The target was a phage tail fibre protein N-terminal domain-containing protein from Bacillota, possibly a single domain of it. Its binding site lay mainly on the strands and loops near the C-terminal end of the chain shown.

Target sequence: MNENSVITKTRRRKLCMAASDPEKPLAVITHVAFGNGGVNGSGEPLVPLETQTALNSELARYEVESVTYPAETTARYAVTIPKDALVGEEISEAALVDSDGDVVAIKTMYPKKKDEDVSFTFEFDDEF

Starting minibinder, 64 residues: MRRIERIRIYSDGITVTFDTPEPVEVFVEEDGDEVILILKDEKGNVVATYRDRKDDIVYYRINQ

Modelled complex:
Amino acid sequence: MNENSVITKTRRRKLCMAASDPEKPLAVITHVAFGNGGVNGSGEPLVPLETQTALNSELARYEVESVTYPAETTARYAVTIPKDALVGEEISEAALVDSDGDVVAIKTMYPKKKDEDVSFTFEFDDEF
Amino acid sequence: MRRIERIRIYSDGITVTFDTPEPVEVFVEEDGDEVILILKDEKGNVVATYRDRKDDIVYYRINQ
């Protein structure tokens, strides 16, 4: 069990409705949002709350560029932060965002500092 | 002396791949139960850092 990640209550509600109401299909994941609000004053990852509807301090969002399935019930979403984006920022939180704009999963992490002339490709495993 | 243009790191359900326009050197520093990967260009400039718990991280060498 990973204390640094959570599936939001918003996602749980949407899953419930998608399974039971044919007029409410589940929105697909379209973006990953990144932020620098995922750590406490000592630089340690915070425990995200399932009641959150947003990152603590969002910096940017990027479109999912690919989805792969490393396991039967695991979707892996890939996004790339370009070399000239988020330069000098310390990334410590990320969220999966669906096509309705809803934050459906949040993960905190130790800070990853990006400087110029390097692109970061993040792949997030969404396990069911 | 081997320079790497792509580094792939898996930890805790996240894989981070660093792509650089030119080769980088990877330096590893330990800080208690944490480890810091420091990527430097040929001029010695730090272009990225990656910190995580030592026990959670899996390094992958990526050929170019």
């Amino acid at each position: 069990m990973n204390e640094n990640s959570v599936i939001t209550k918003t996602r749980r509600r949407k899953l419930c409705m998608a399974a039971s109401d044919p007029e409410k299909p589940l929105a697909v994941i379209t973006h990953v949002a990144f932020g620098n609000g995922g750590v406490n004053g000592s630089g340690e990852p915070l425990v995200p709350l399932e009641t959150q509807t947003a990152l603590n301090s969002e910096l940017a969002r990027y479109e999912v560029e690919s989805v792969t399935y490393p396991a039967e019930t695991t979707a892996r979403y890939a996004v790339t932060i370009p070399k000239d984006a988020l330069v000098g920022e310390e990334i410590s939180e990320a969220a999966l965002v669906d096509s309705d704009g809803d934050v459906v999963a949040i993960k905190t992490m130790y800070p990853k500092k990006k400087d110029e002339d390097v692109s970061f490709t993040f792949e997030f495993d969404d396990e069911f | 002396m081997r320079r790497i243009e792509r580094i792939r790191i898996y930890s805790d359900g996240i894989t981070v791949t660093f792509d650089t326009p030119e080769p980088v050197e990877v330096f590893v520093e330990e800080d208690g139960d944490e480890v810091i990967l420091i990527l430097k260009d040929e001029k010695g400039n730090v272009v990225a850092t990656y910190r995580d718990r030592k026990d959670d991280i899996v390094y992958y060498r990526i050929n170019q």

All structures and effects on binding described here were computed, not measured in a laboratory.

At the start, the binder's second strand paired its backbone with target S119, T121 and E123, while its fifth strand touched target Y110, K112 and F120. Each round mutated the template, meaning the best design so far, and was judged against it.

Round 1 combined G13M, V46H and T49D. Binder G13, in a loop, had a backbone hydrogen bond to target D125, while V46 grazed target D115 and T49 grazed target K112 and K113. The mutations reduced predicted binding and were dropped. No reliable pose emerged, so contacts could not explain the loss.

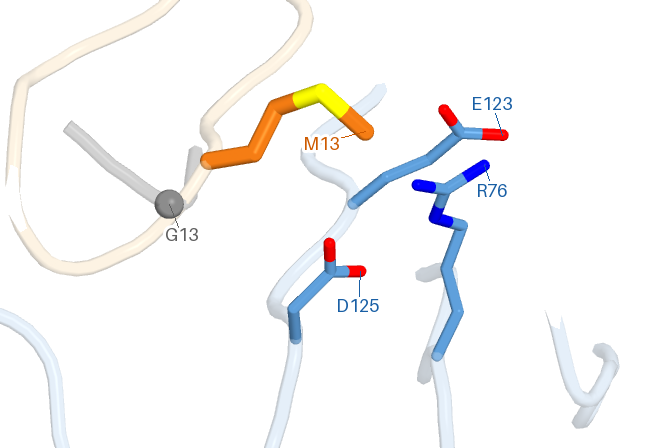
G13M is shown near target R76, E123 and D125, with the old side chain gray, the new one orange and target residues blue. In every panel, a dashed line is a polar contact in that particular model; only those that persist from model to model count as bonds in the text.

Round 2 tried P21S, at a loop proline resting against target D117. It made the binder stickier in the prediction and entered the template. The serine hydrogen-bonded to target K83 and paired its backbone with D117. Unlike proline, serine has a hydroxyl and a backbone NH, which probably suited this polar spot.

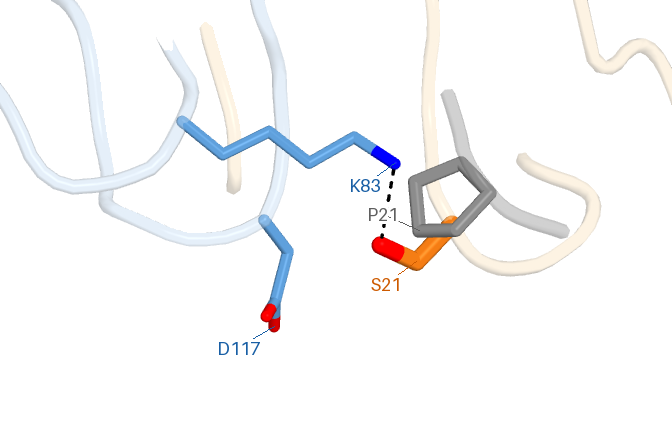
P21S is shown with target K83 and D117.

Round 3 made F18Y and D19L in the second strand, where F18 lay against target V118 and F120, and D19 paired with the backbone of target S119. Predicted binding deteriorated sharply, and the template stood. The variant could not be placed with confidence. A hydroxyl facing a hydrophobic patch may have been costly, but neither mutation was tested alone.

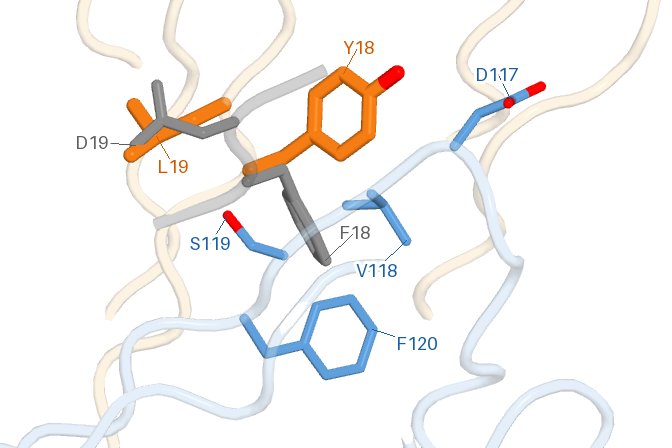
F18Y and D19L are shown with target D117, V118, S119 and F120.

Round 4 paired T15I with F18V. Binder T15 touched target E123 and bonded to its backbone, while F18 covered target V118 and F120. The pair boosted predicted binding, and both were kept. The new residues retained those contacts and binder V16 reached target F120, although binder G13 and S21 lost their backbone bonds to the target. Branched hydrophobic residues favor strands and may have fitted more closely, but the credit could not be divided.

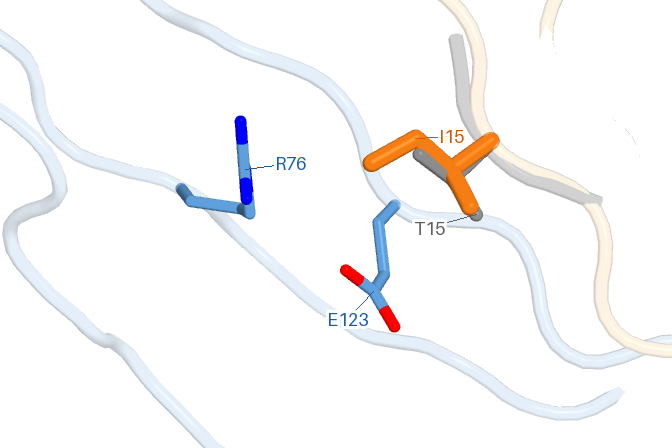
T15I is shown with target R76 and E123.

Round 5 introduced I15Y and V18N, the first facing target E123 and the second target V118 and F120. The modelled binder became far less sticky, so neither was retained. It had no dependable pose. Polar asparagine plausibly suited the hydrophobic patch poorly, though the bulky tyrosine could also have contributed.

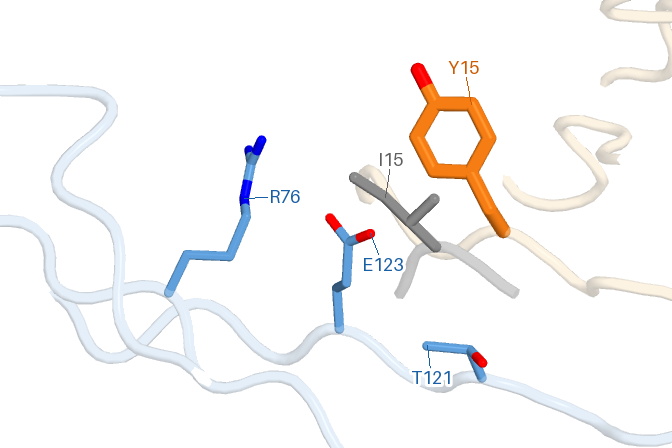
I15Y, laid onto the earlier design's pose, is shown with target R76, T121 and E123.

Round 6 combined I14T, V18S and E34R. Binder I14 touched target K107, M109, F122 and F124, V18 touched target V118 and F120, and E34, in the fourth strand, hydrogen-bonded to target Y110. Computed binding deteriorated, and the set was discarded. T14 lost M109, S18 lost V118, and R34 traded the hydrogen bond for a salt bridge to target E44. Thinner hydrophobic packing probably outweighed the new charge pair.

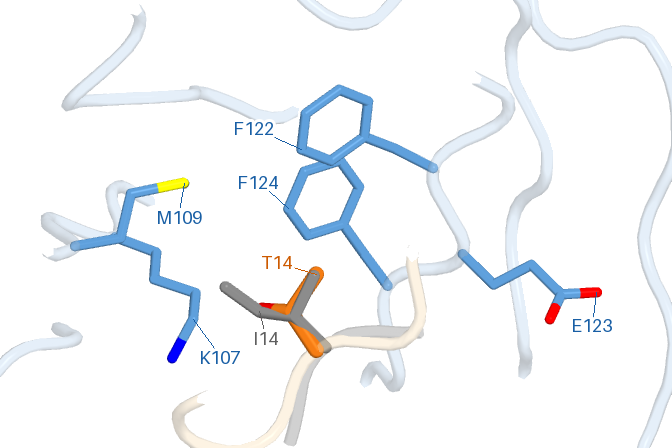
I14T is shown with target K107, M109, F122, E123 and F124.

Round 7 made D52T and R53K in the fifth strand. Binder D52 only brushed target Y110 and K112, whereas R53 leaned on Y110. Together the mutations greatly reduced predicted binding and were dropped. With no trustworthy pose the cause stayed unclear, although lysine lacks the flat group that lets arginine stack on an aromatic ring.

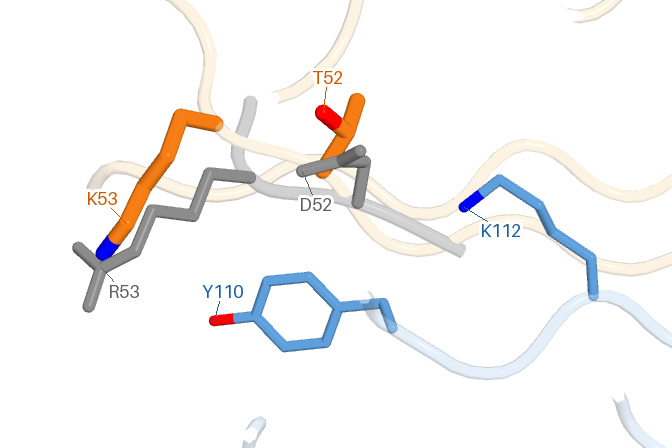
R53K and D52T are shown with target Y110 and K112.

Round 8 tested Y50I, at a fifth-strand tyrosine lying against target K112. It rendered the binder far stickier in the model and joined the template. Isoleucine kept that contact, while binder S11 gained a hydrogen bond to K112, and binder D12 touched target M109 and bonded to the backbone of target Y110. The smaller hydrophobic side chain may have let these residues settle against the target.

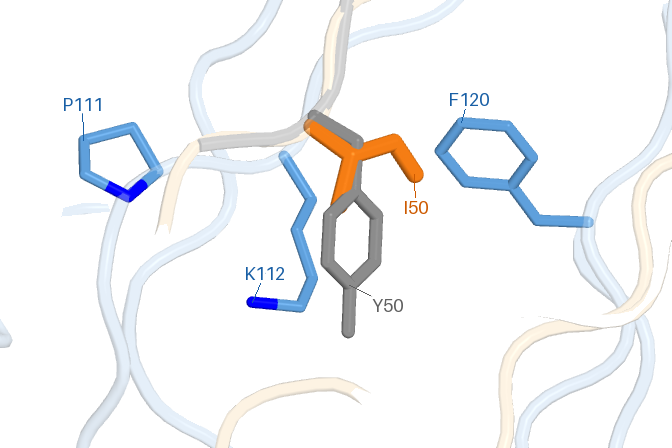
Y50I is shown with target P111, K112 and F120.

Round 9 tried T20S, at a loop threonine that bonded to the backbone of target D117 and touched target V118. Predicted binding remained comparable, and threonine stayed. Serine barely reached either residue, suggesting that these contacts contributed little.

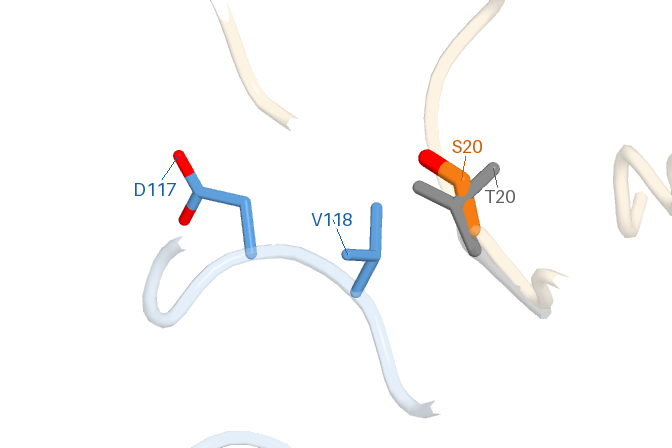
T20S is shown with target D117 and V118.

Round 10 made I14K, where the second-strand isoleucine nestled against target K107, M109 and F124. It strongly reduced predicted binding and was rejected. Lysine still touched M109 and F124 but brought a positive charge near target K112. New bonds formed elsewhere, yet the contacts gained in round 8 disappeared. Repulsion and lost hydrophobic character were likely causes, the latter consistent with the earlier variant carrying threonine here.

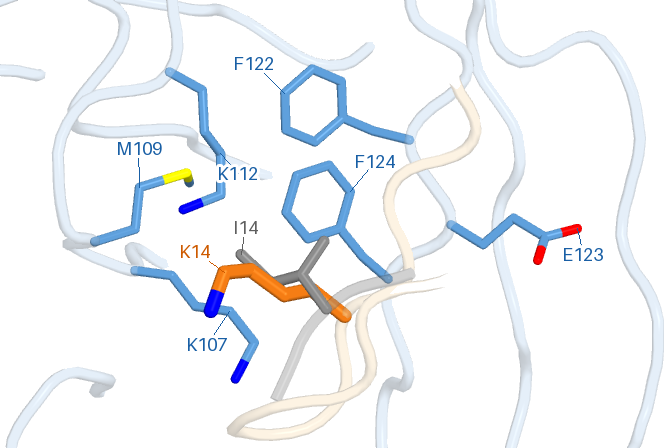
I14K is shown with target K107, M109, K112, F122, E123 and F124.

Round 11 introduced I50T, at the isoleucine resting on target K112. The binder was predicted to be less sticky, so isoleucine remained. Threonine kept the contact and added a hydrogen bond, but binder D12 lost its hold on target M109, Y110 and K112, forming a salt bridge with target K107 instead. Taken with the tyrosine result, this suggested a preference for a medium-sized hydrophobic residue beside the lysine's hydrocarbon stem.

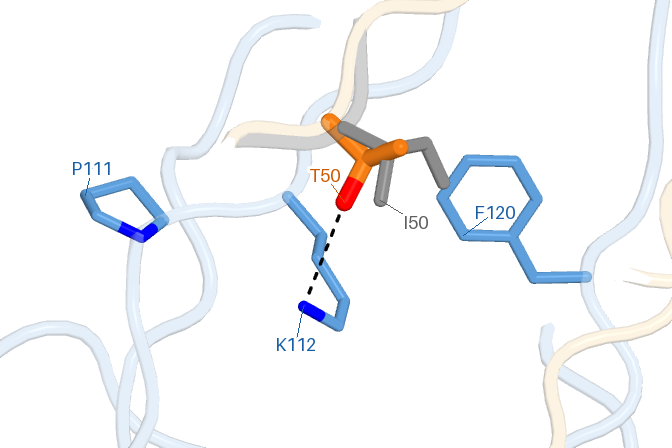
I50T is shown with target P111, K112 and F120.

Round 12 tested D19E, at the second-strand residue paired with target S119. Modelled binding was about the same, and the template was unchanged. Glutamate preserved the backbone bond, which presumably depended little on side-chain length.

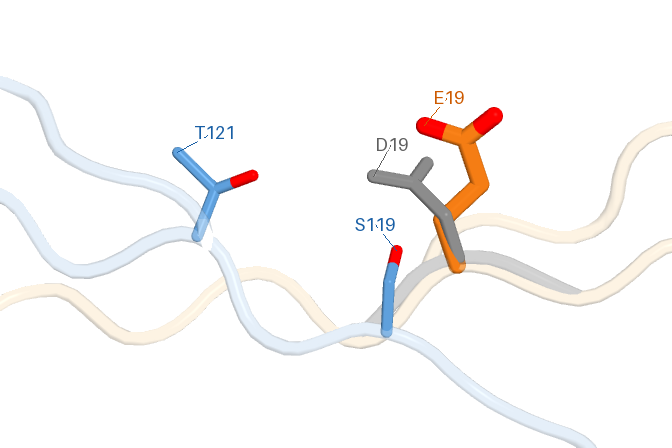
D19E is shown with target S119 and T121.

Round 13 tried A48M, at a fifth-strand alanine against target F120. It cut predicted binding substantially and was discarded. Methionine still touched F120, but backbone bonds were lost from binder V47 to target D115 and from binder R51 to target P111. The longer side chain probably wedged the backbones apart.

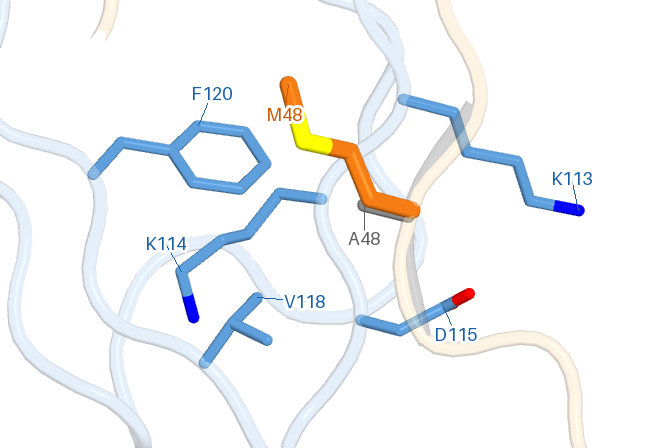
A48M is shown with target K113, K114, D115, V118 and F120.

Round 14 combined R8V, D41P and A48G. Binder R8, in the first strand, formed a salt bridge with target E123 near the like-charged target R76. Loop residue D41 sat near target D117, and A48 touched target F120. The modelled binder became less sticky, and the template stood. V8 and P41 made no lasting target contact, and G48 scarcely reached F120, which binder L39 now touched. Losing the alanine's methyl group or the salt bridge may have mattered, as may the proline.

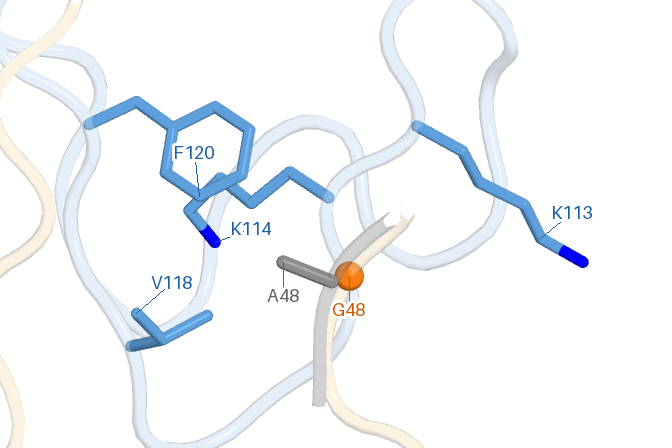
A48G is shown with target K113, K114, V118 and F120.

Round 15 made V16M and D19S in the second strand. Binder V16 sat among target K112, F120 and F122, and D19 paired with target S119. Predicted binding remained comparable, and neither was adopted. The same contacts persisted, suggesting that both positions tolerated some variation.

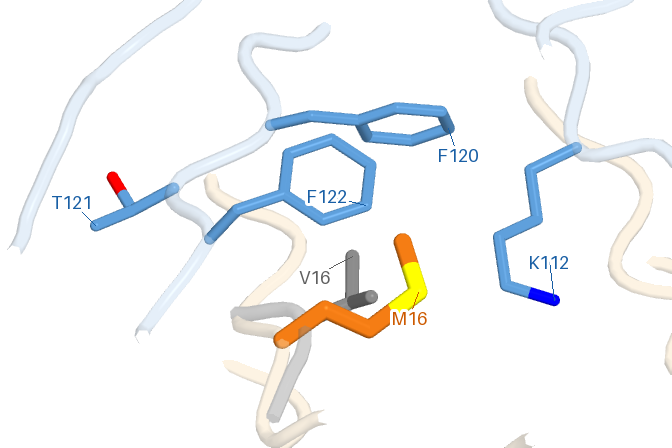
V16M is shown with target K112, F120, T121 and F122.

Round 16 combined V16I, E34L and R51V. Binder V16 touched target K112, F120 and F122, E34 touched target Y110, and R51, in the fifth strand, lay against target Y110 and P111. The mutations boosted predicted binding and were kept. I16 and L34 retained their partners. V51 no longer rested on P111 but kept its backbone bond there and added one to K112. Binder D12 gained a salt bridge to target K107 and left M109, while binder R8 lost its bridge to target E123. Better hydrophobic packing was a plausible reason, though no mutation was isolated.

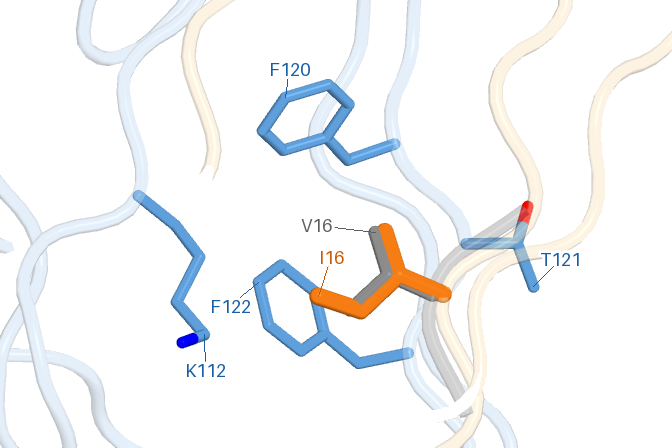
V16I is shown with target K112, F120, T121 and F122.

That design was the best overall, carrying T15I, V16I, F18V, P21S, E34L, Y50I and R51V. It was predicted to bind far better than the start, with a confidently modelled interface.

Final sequence: MRRIERIRIYSDGIIITVDTSEPVEVFVEEDGDLVILILKDEKGNVVATIVDRKDDIVYYRINQ

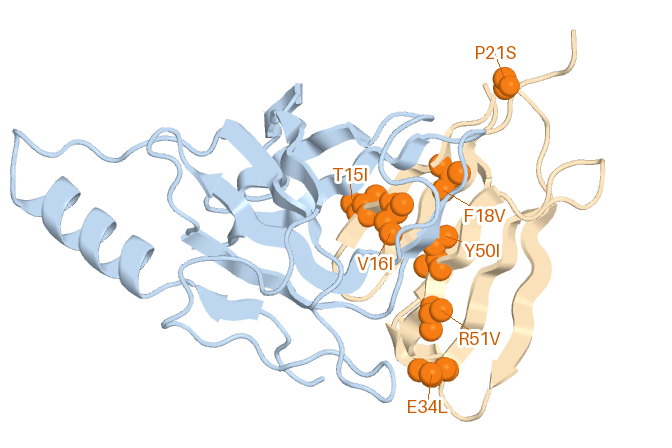
The whole final complex is shown with the target pale blue, the binder pale orange and side chains that differ from the start as orange spheres.

The predictions favored a binder that held the target through two runs of backbone bonds. Binder positions 15, 17 and 19 paired with target E123, T121 and S119, and positions 47, 49 and 51 with target D115, K113 and P111. Branched hydrophobic residues at binder 14, 16 and 18 covered target M109, V118, F120, F122 and F124. Alanine suited position 48, isoleucine at 50 gave the clearest single gain, and serine outperformed proline at 21. Binder L34, V51 and R53 surrounded target Y110, although these positions were only changed in combinations.

The predictions disfavored positive charge at binder 14, bulk at 48, and tyrosine or threonine at 50. Less certainly, they also argued against polar residues at 18, glycine at 48, and altering 52 and 53 together.